Interviewer: The target is an SRPBCC family protein from Hypocreomycetidae: MPATSKFVTRYASVVDVPVRNIWGLLASWGSERLWMPECTFSSLEGFGIGSIRELLFTNRPGITIRETLVAIDIENYTIRFKVDISVIQDALQYGNIKLTPVSETQTEVVWWGESDLDDETLKESLDKLYESFNIAIAEKLKA

The starting binder is a nanobody, numbered sequentially rather than by an antibody scheme: DVQLQASGGGSVQAGGSLRLSCVASQNNIFAYVSGWYRQVPGSQRERVALIGVIITDYAGSVEGRFTISRDNAKNSIYLQMNNLKPEDSAVYYCRASSKTVYWGQGTQVTVSS

Here is the predicted structure of the unmutated complex.
Amino acid sequence: MPATSKFVTRYASVVDVPVRNIWGLLASWGSERLWMPECTFSSLEGFGIGSIRELLFTNRPGITIRETLVAIDIENYTIRFKVDISVIQDALQYGNIKLTPVSETQTEVVWWGESDLDDETLKESLDKLYESFNIAIAEKLKA
Amino acid sequence: DVQLQASGGGSVQAGGSLRLSCVASQNNIFAYVSGWYRQVPGSQRERVALIGVIITDYAGSVEGRFTISRDNAKNSIYLQMNNLKPEDSAVYYCRASSKTVYWGQGTQVTVSS
Repeated sequence: MPATSKFVTRYASVVDVPVRNIWGLLASWGSERLWMPECTFSSLEGFGIGSIRELLFTNRPGITIRETLVAIDIENYTIRFKVDISVIQDALQYGNIKLTPVSETQTEVVWWGESDLDDETLKESLDKLYESFNIAIAEKLKA
Repeated sequence: DVQLQASGGGSVQAGGSLRLSCVASQNNIFAYVSGWYRQVPGSQRERVALIGVIITDYAGSVEGRFTISRDNAKNSIYLQMNNLKPEDSAVYYCRASSKTVYWGQGTQVTVSS
């Protein structure tokens, strides 16, 4: 029985970091403990497309987040990944990233989510999460 | 067939505290995205607090005074309400989101000055 995901929300902001620096951070699949807020553990199973990052967070004990790399495109600076949350079964969730250079020193960082859980509370949760990611990226990579 | 039972409301003087509880009849109902909402008669229901997988967020009017929490073992979420004000008087509803949205029946909070 095929399920389909649909657009949930999009968050974008400009980060004062060159595009390739942000790309290097985000494309380093499995290293999220270094930059993701509240992340205490990150690991990688496999390499490249199909690899799975496993993430644990301080503020959510007992929940494991596993994300499969579905697509990555350095020419367009895009990443797409499938989200599996240990206590949520049969949900279809995807995250997406696109980077666009604004200048030599600034990048627009766009996140958007897709899910078969189409709900206003999910939109609010993802908006806040994506905002926190862009803030964390800026903090990690500032000179 | 999922039921959310909200409780813990009551009457309290301004500056007081209350703790709301919401229990689900099945496992993992609160595991994804859940929250507390409130409504004064004649007004739209407004979100007070949200607890997602990673993110917790609050309405500006309650930030610093209210705390949402989750206990997966008890199939419950809670709202600790401190330093209550008369404008916090409302019916409080819990909500859980998965493939279906579930609402509790509400619990009345009345804060007198």

Where do they meet?

Designer: The binder's CDR1 covers a hydrophobic patch around target I85, I88 and L122. CDR2 lies between the target's R60 loop and the helix bearing S125, K128 and L129, while CDR3 reaches target D119. All structures and binding effects here are computed predictions, not experimental findings.

Interviewer: The first step is L50S with I55V, in CDR2. Binder L50 rests against target T121, E124 and S125, and I55 against K128 and L129. Is this a gain-of-affinity pair?

Designer: No, predicted affinity falls, and the starting sequence remains the working design. The variant has no reliable pose to inspect, but both mutations shrink hydrophobic side chains, which may weaken packing along the helix.

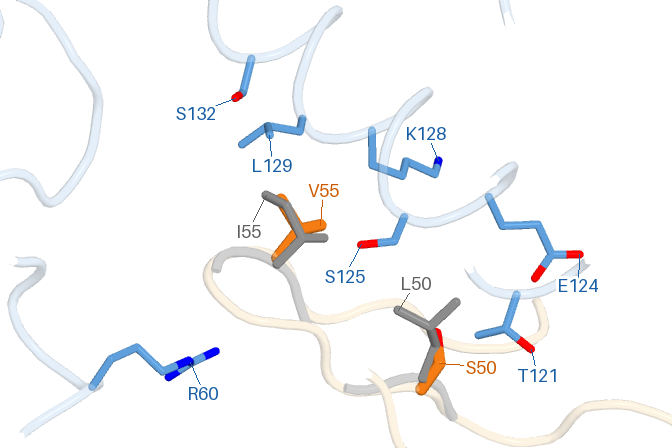
Binder L50S and I55V near target T121, S125 and L129, with old side chains gray, new ones orange and target residues blue. The close-ups each come from a single predicted structure, whose polar contacts are dashed; only those that persist from model to model count as bonds in the text.

Interviewer: Next come V33I in CDR1 and T56D in CDR2. V33 contacts target T121, L122 and S125, while T56 grazes R60. Does this variant lose affinity?

Designer: No, it is predicted to gain affinity and becomes the working design. I33 packs against target T121 and L122, and D56 forms a salt bridge with R60. Charge pairing is a plausible reason, though the larger I33 may contribute.

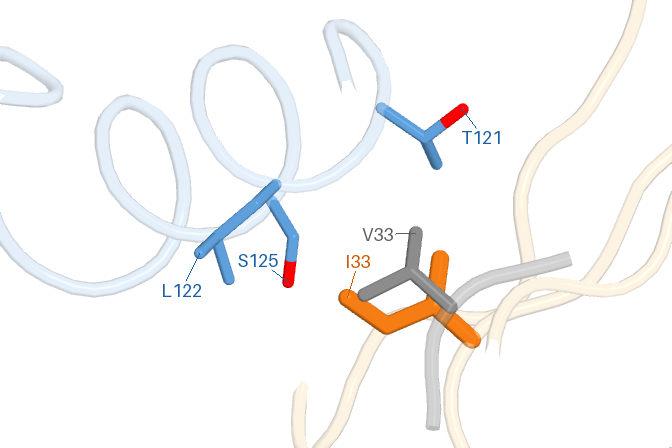
Binder V33I beside target T121, L122 and S125.

Interviewer: Now I51E with I54L. I51 brushes target R60, and I54 nestles against F57, I65 and L129, its backbone bonding to N59. Better, worse or tie?

Designer: A predicted tie, so neither mutation is kept. L54 retains those contacts and adds target R60, while E51 hardly engages it. The patch around binder position 54 seems to accept a similar hydrophobic side chain.

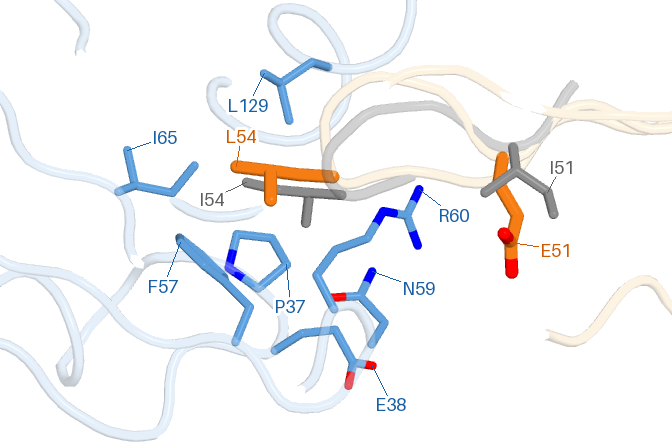
Binder I54L and I51E with target F57, R60, I65 and L129.

Interviewer: Take G52A with I55K. The G52 backbone hydrogen-bonds to target R60, and I55 leans on L129. Would swapping in this variant improve the working design?

Designer: No, a large predicted setback. A52 keeps the backbone bond, but K55 leaves target L129 and only skims N59 and R60. Lysine probably suits this leucine and its positive neighbours poorly, though the added methyl at 52 could also hurt.

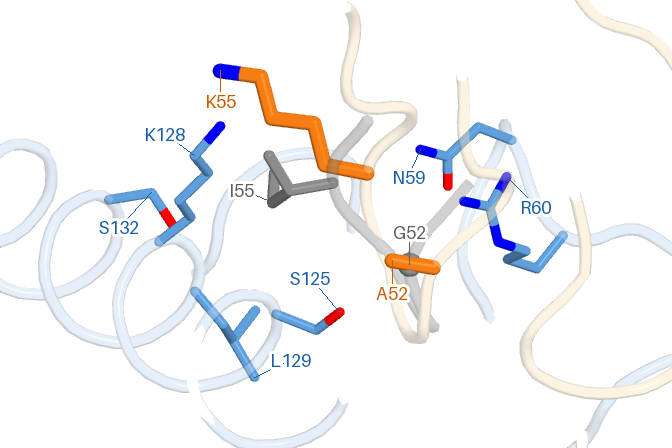
Binder I55K and G52A near target N59, R60 and L129.

Interviewer: What about Y32T with I55H? In CDR1, Y32 covers target I85, I88 and L117 and hydrogen-bonds to Q93; I55 touches L129. Is this a gain-of-binding variant?

Designer: No, computed binding drops sharply. T32 retains only target I88, and H55 trades L129 for a faint touch on N59. Losing hydrophobic coverage in two places is the likely cost.

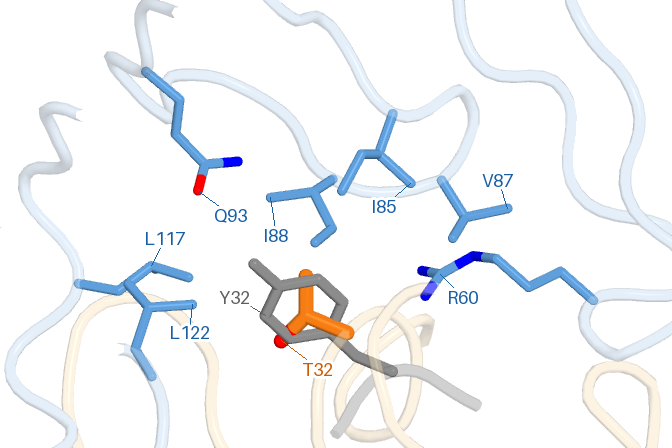
Binder Y32T among target I85, I88, Q93 and L117.

Interviewer: Then V53D with S97T. V53 packs against target I85, with backbone bonds to R60 and S125. S97, in CDR3, hydrogen-bonds to target D119. Is this predicted to be the better binder?

Designer: No, predicted worse. Those hydrogen bonds survive, and T97 adds packing against target D119, but D53 contacts L129 instead of I85. Placing a charge among hydrophobic residues may be the penalty.

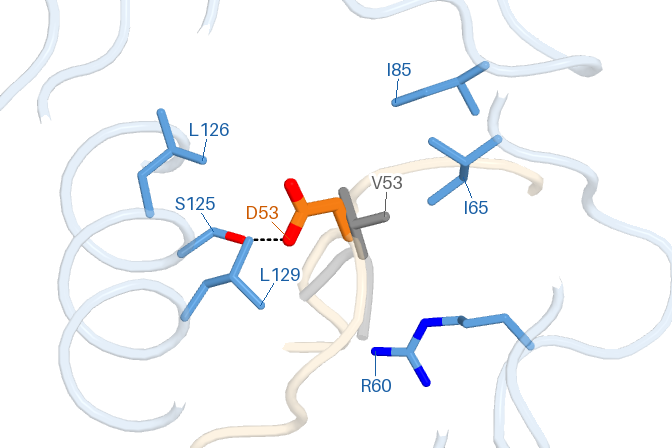
Binder V53D with target R60, I85, S125 and L129.

Interviewer: Consider I33V with L50P. I33 touches target T121 and L122, and binder L50 also meets T121. Do these mutations raise affinity?

Designer: No, they reduce modelled affinity. V33 makes only glancing contacts, and P50 has no lasting partner. Both appear to loosen packing on the target helix, and proline may also distort the start of CDR2.

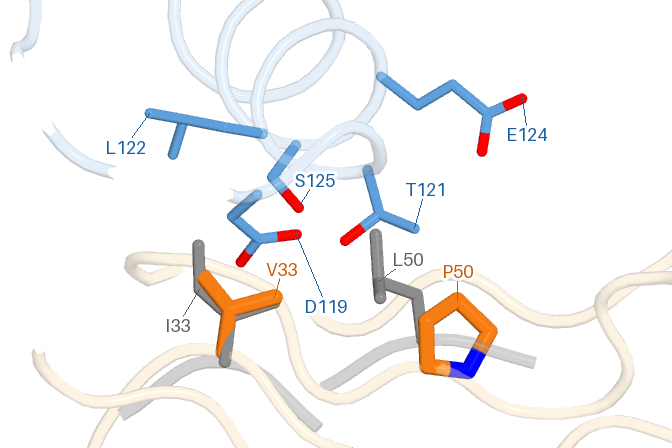
Binder I33V and L50P beside target T121, L122 and S125.

Interviewer: The next step pairs I51F with I54G. I51 just reaches target R60, while I54 sits against F57, I65 and L129. Is affinity lost?

Designer: Yes, a loss is predicted. F51 finds no stable contact, and G54 keeps its backbone bond to target N59 but none of the packing. Binder I55 also loses L129, and D56 its salt bridge, suggesting that the side chain at 54 helps seat the loop.

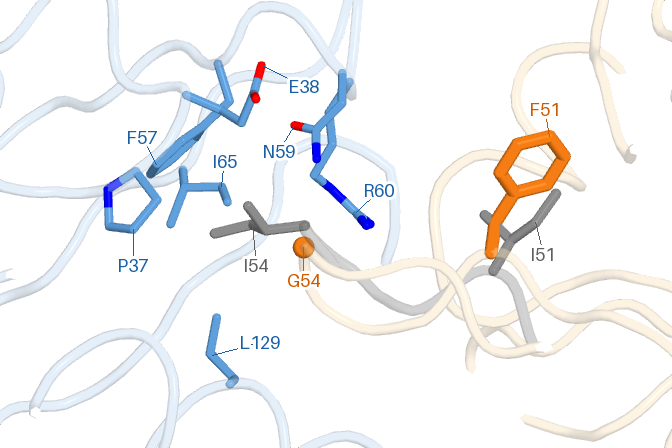
Binder I54G and I51F near target F57, N59, I65 and L129.

Interviewer: How would you tag I33Y with I55D: better, worse or tie? I33 lies against target T121 and L122, and I55 against L129.

Designer: Far worse, by prediction. Y33 keeps both contacts and adds target S125, while D55 gives up L129 for a backbone bond to R60. I suspect the lost hydrophobic contact, although tyrosine's bulk at 33 could matter too.

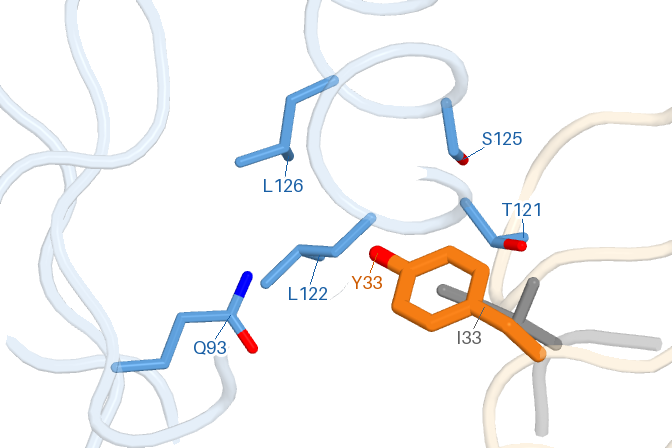
Binder I33Y with target T121, L122 and S125.

Interviewer: Now I51D, D57G and, in CDR3, S98Q. I51 grazes target R60, D57 packs and forms a salt bridge with K128, and S98 skims I88 and L117. Would adopting these improve the working design?

Designer: No, a setback is expected. D51 gains a salt bridge to target R60 and Q98 packs against I88, but G57 lets go of K128. That loss, or glycine's flexibility, may outweigh the additions.

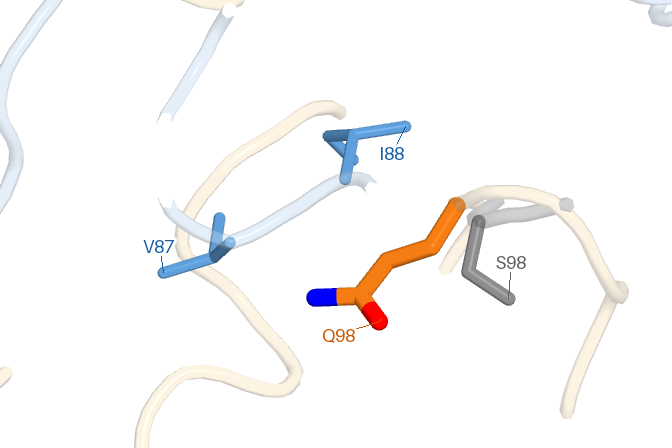
Binder S98Q beside target V87 and I88.

Interviewer: Take V53P with D56T. V53 contacts target I85 and bonds through its backbone to R60 and S125, while D56 pairs with R60's charge. Should this count as a gain of binding?

Designer: No, it loses heavily in predicted binding, with no dependable pose. Proline lacks a backbone NH and restricts the loop's shape, so it may disrupt those bonds, while threonine cannot form the salt bridge.

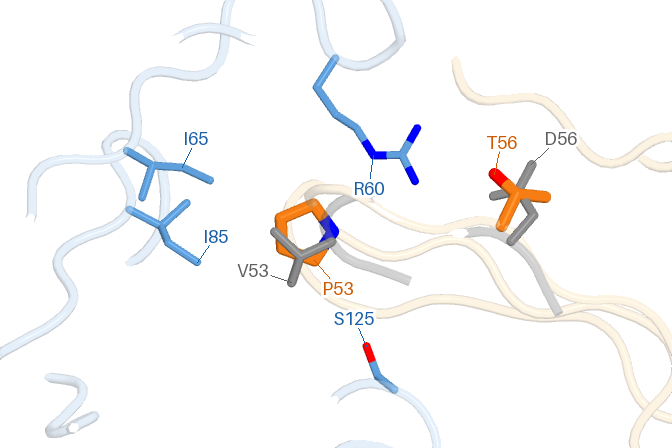
Binder V53P and D56T near target R60, I85 and S125.

Interviewer: And V53P with D56I, starting from those same contacts with target R60, I85 and S125? Does that come out as the better binder?

Designer: No, predicted far worse, and again its placement is uncertain. The shared proline is a natural suspect, but both variants also remove the charge at 56, so the effects cannot be separated.

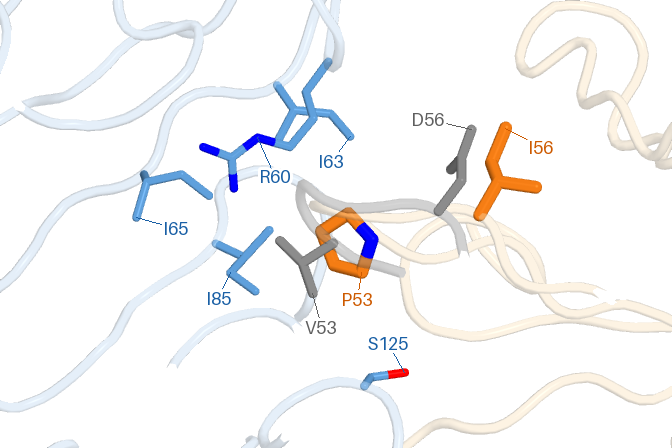
Binder V53P and D56I with target R60, I63, I85 and S125.

Interviewer: Next is L50N with G52P. L50 rests on target T121, and G52 makes its backbone bond to R60. Is there an affinity gain?

Designer: No, computed affinity falls steeply, and no clear binding arrangement emerges. Asparagine makes a hydrophobic contact polar, and proline may forbid a backbone shape that glycine allows.

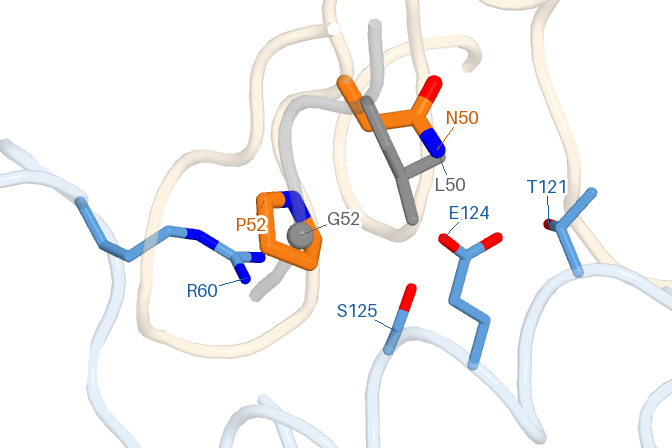
Binder G52P and L50N near target R60, T121 and S125.

Interviewer: Then I55Y with D57N. I55 touches target L129, and D57 has its packing and salt bridge with K128. Does this variant lose affinity?

Designer: No, it gains predicted affinity, and both mutations join the working design. Y55 spreads over target K128, L129 and S132, hydrogen-bonds to S132 and makes a backbone bond to R60. N57 still packs against target K128, with a hydrogen bond replacing the salt bridge. The ring probably helps by covering more of the helix, though its effect is not isolated.

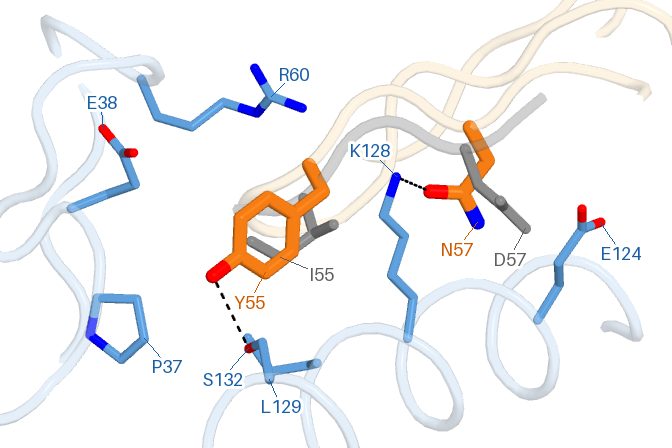
Binder I55Y and D57N with target R60, K128, L129 and S132.

Interviewer: Consider Y32I with D56W. Y32 contacts target I85 and I88 and hydrogen-bonds to Q93. D56 has its salt bridge to target R60 and now a backbone bond to K128. Better, worse or tie?

Designer: Far worse in the prediction, with no trustworthy pose. Isoleucine lacks tyrosine's ring and hydroxyl, and tryptophan replaces charge with bulk, so two anchors may be lost together.

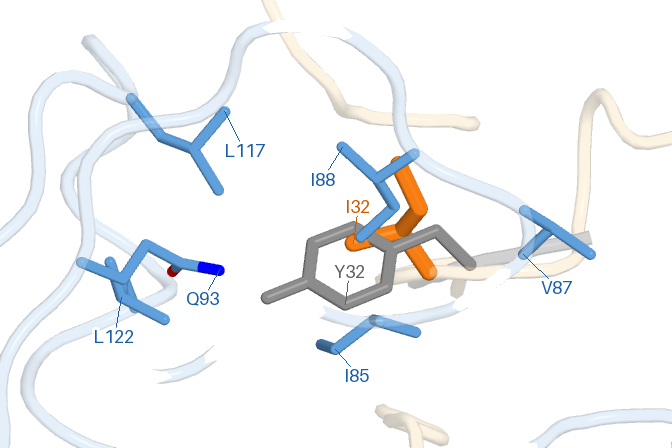
Binder Y32I among target I85, I88 and Q93.

Interviewer: Now F30L, I51S and S98Y, one in each CDR. F30 has no persistent target contact, I51 brushes target R60, and S98 lightly touches I88 and L117. Would switching to this variant be an improvement?

Designer: Yes, a large predicted improvement, and it becomes the working design. S51 hydrogen-bonds to target R60, while Y98 packs against I88 and bonds to the V87 backbone. Both plausibly help by turning marginal touches into firm contacts. L30 stays off the target, so contacts cannot explain any part it plays. Elsewhere, binder N28, I33 and V53 gain packing, while Y55 loses its K128 contact and its bonds to R60 and S132.

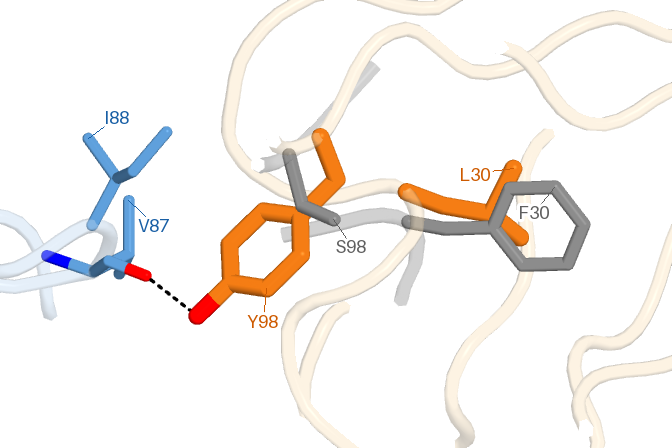
Binder S98Y and F30L, shown with target V87 and I88.

Interviewer: What about N28S, V53P and D56T? In CDR1, N28 rests on target V87. V53 has its I85 contact and backbone bonds to R60 and S125, and D56 its salt bridge to R60. Is this a gain-of-binding variant?

Designer: No, modelled binding is far weaker, and the pose is unresolved. As before, a constrained backbone and a missing charge probably unsettle CDR2, leaving the effect of N28S unknown.

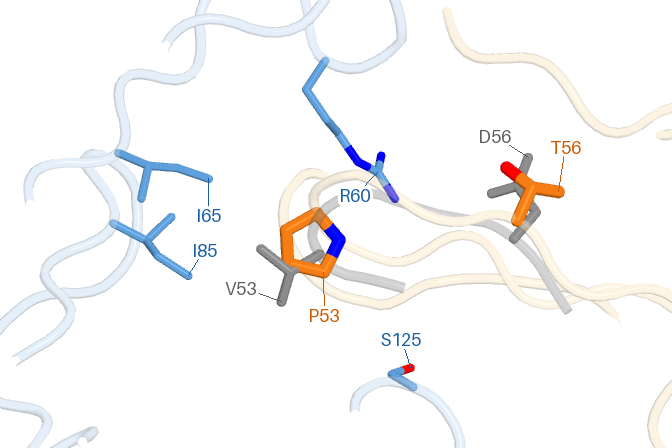
Binder V53P and D56T beside target R60, I65, I85 and S125.

Interviewer: Which design is best overall?

Designer: The one carrying F30L, V33I, I51S, I55Y, T56D, D57N and S98Y. It is predicted to bind far better than the start, with a confidently modelled interface. Its sequence is: DVQLQASGGGSVQAGGSLRLSCVASQNNILAYISGWYRQVPGSQRERVALSGVIYDNYAGSVEGRFTISRDNAKNSIYLQMNNLKPEDSAVYYCRASYKTVYWGQGTQVTVSS

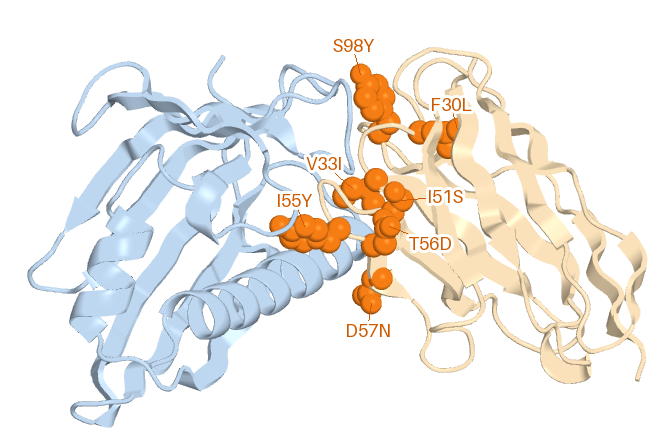
The whole final complex, with the target pale blue, the binder pale orange and side chains that differ from the start as orange spheres.

Interviewer: What does this target want from a binder?

Designer: The predictions favor a CDR2 that surrounds target R60 with polar partners: serine at 51, aspartate at 56 and the backbone of 52 to 54. Alongside them, they favor hydrophobic side chains at 50 and 53, and isoleucine or leucine at 54 against target F57, I65 and L129. Tyrosine suits 55, where it ends up against target P37, L129, S132 and F133, and 57 seems to need a side chain that reaches K128.

In the other loops, they favor binder Y32 and Y98 around target I88, each combining packing with a hydrogen bond, and binder I33 against the helix. Binder R47 and R95 form salt bridges with target E124 and D119, though no step tests them.

They disfavor variants with proline at 50, 52 or 53, charge at 53 or 55, glycine at 54 or 57, or a smaller residue at 32. Since every step combines mutations, these preferences for single positions remain inferences.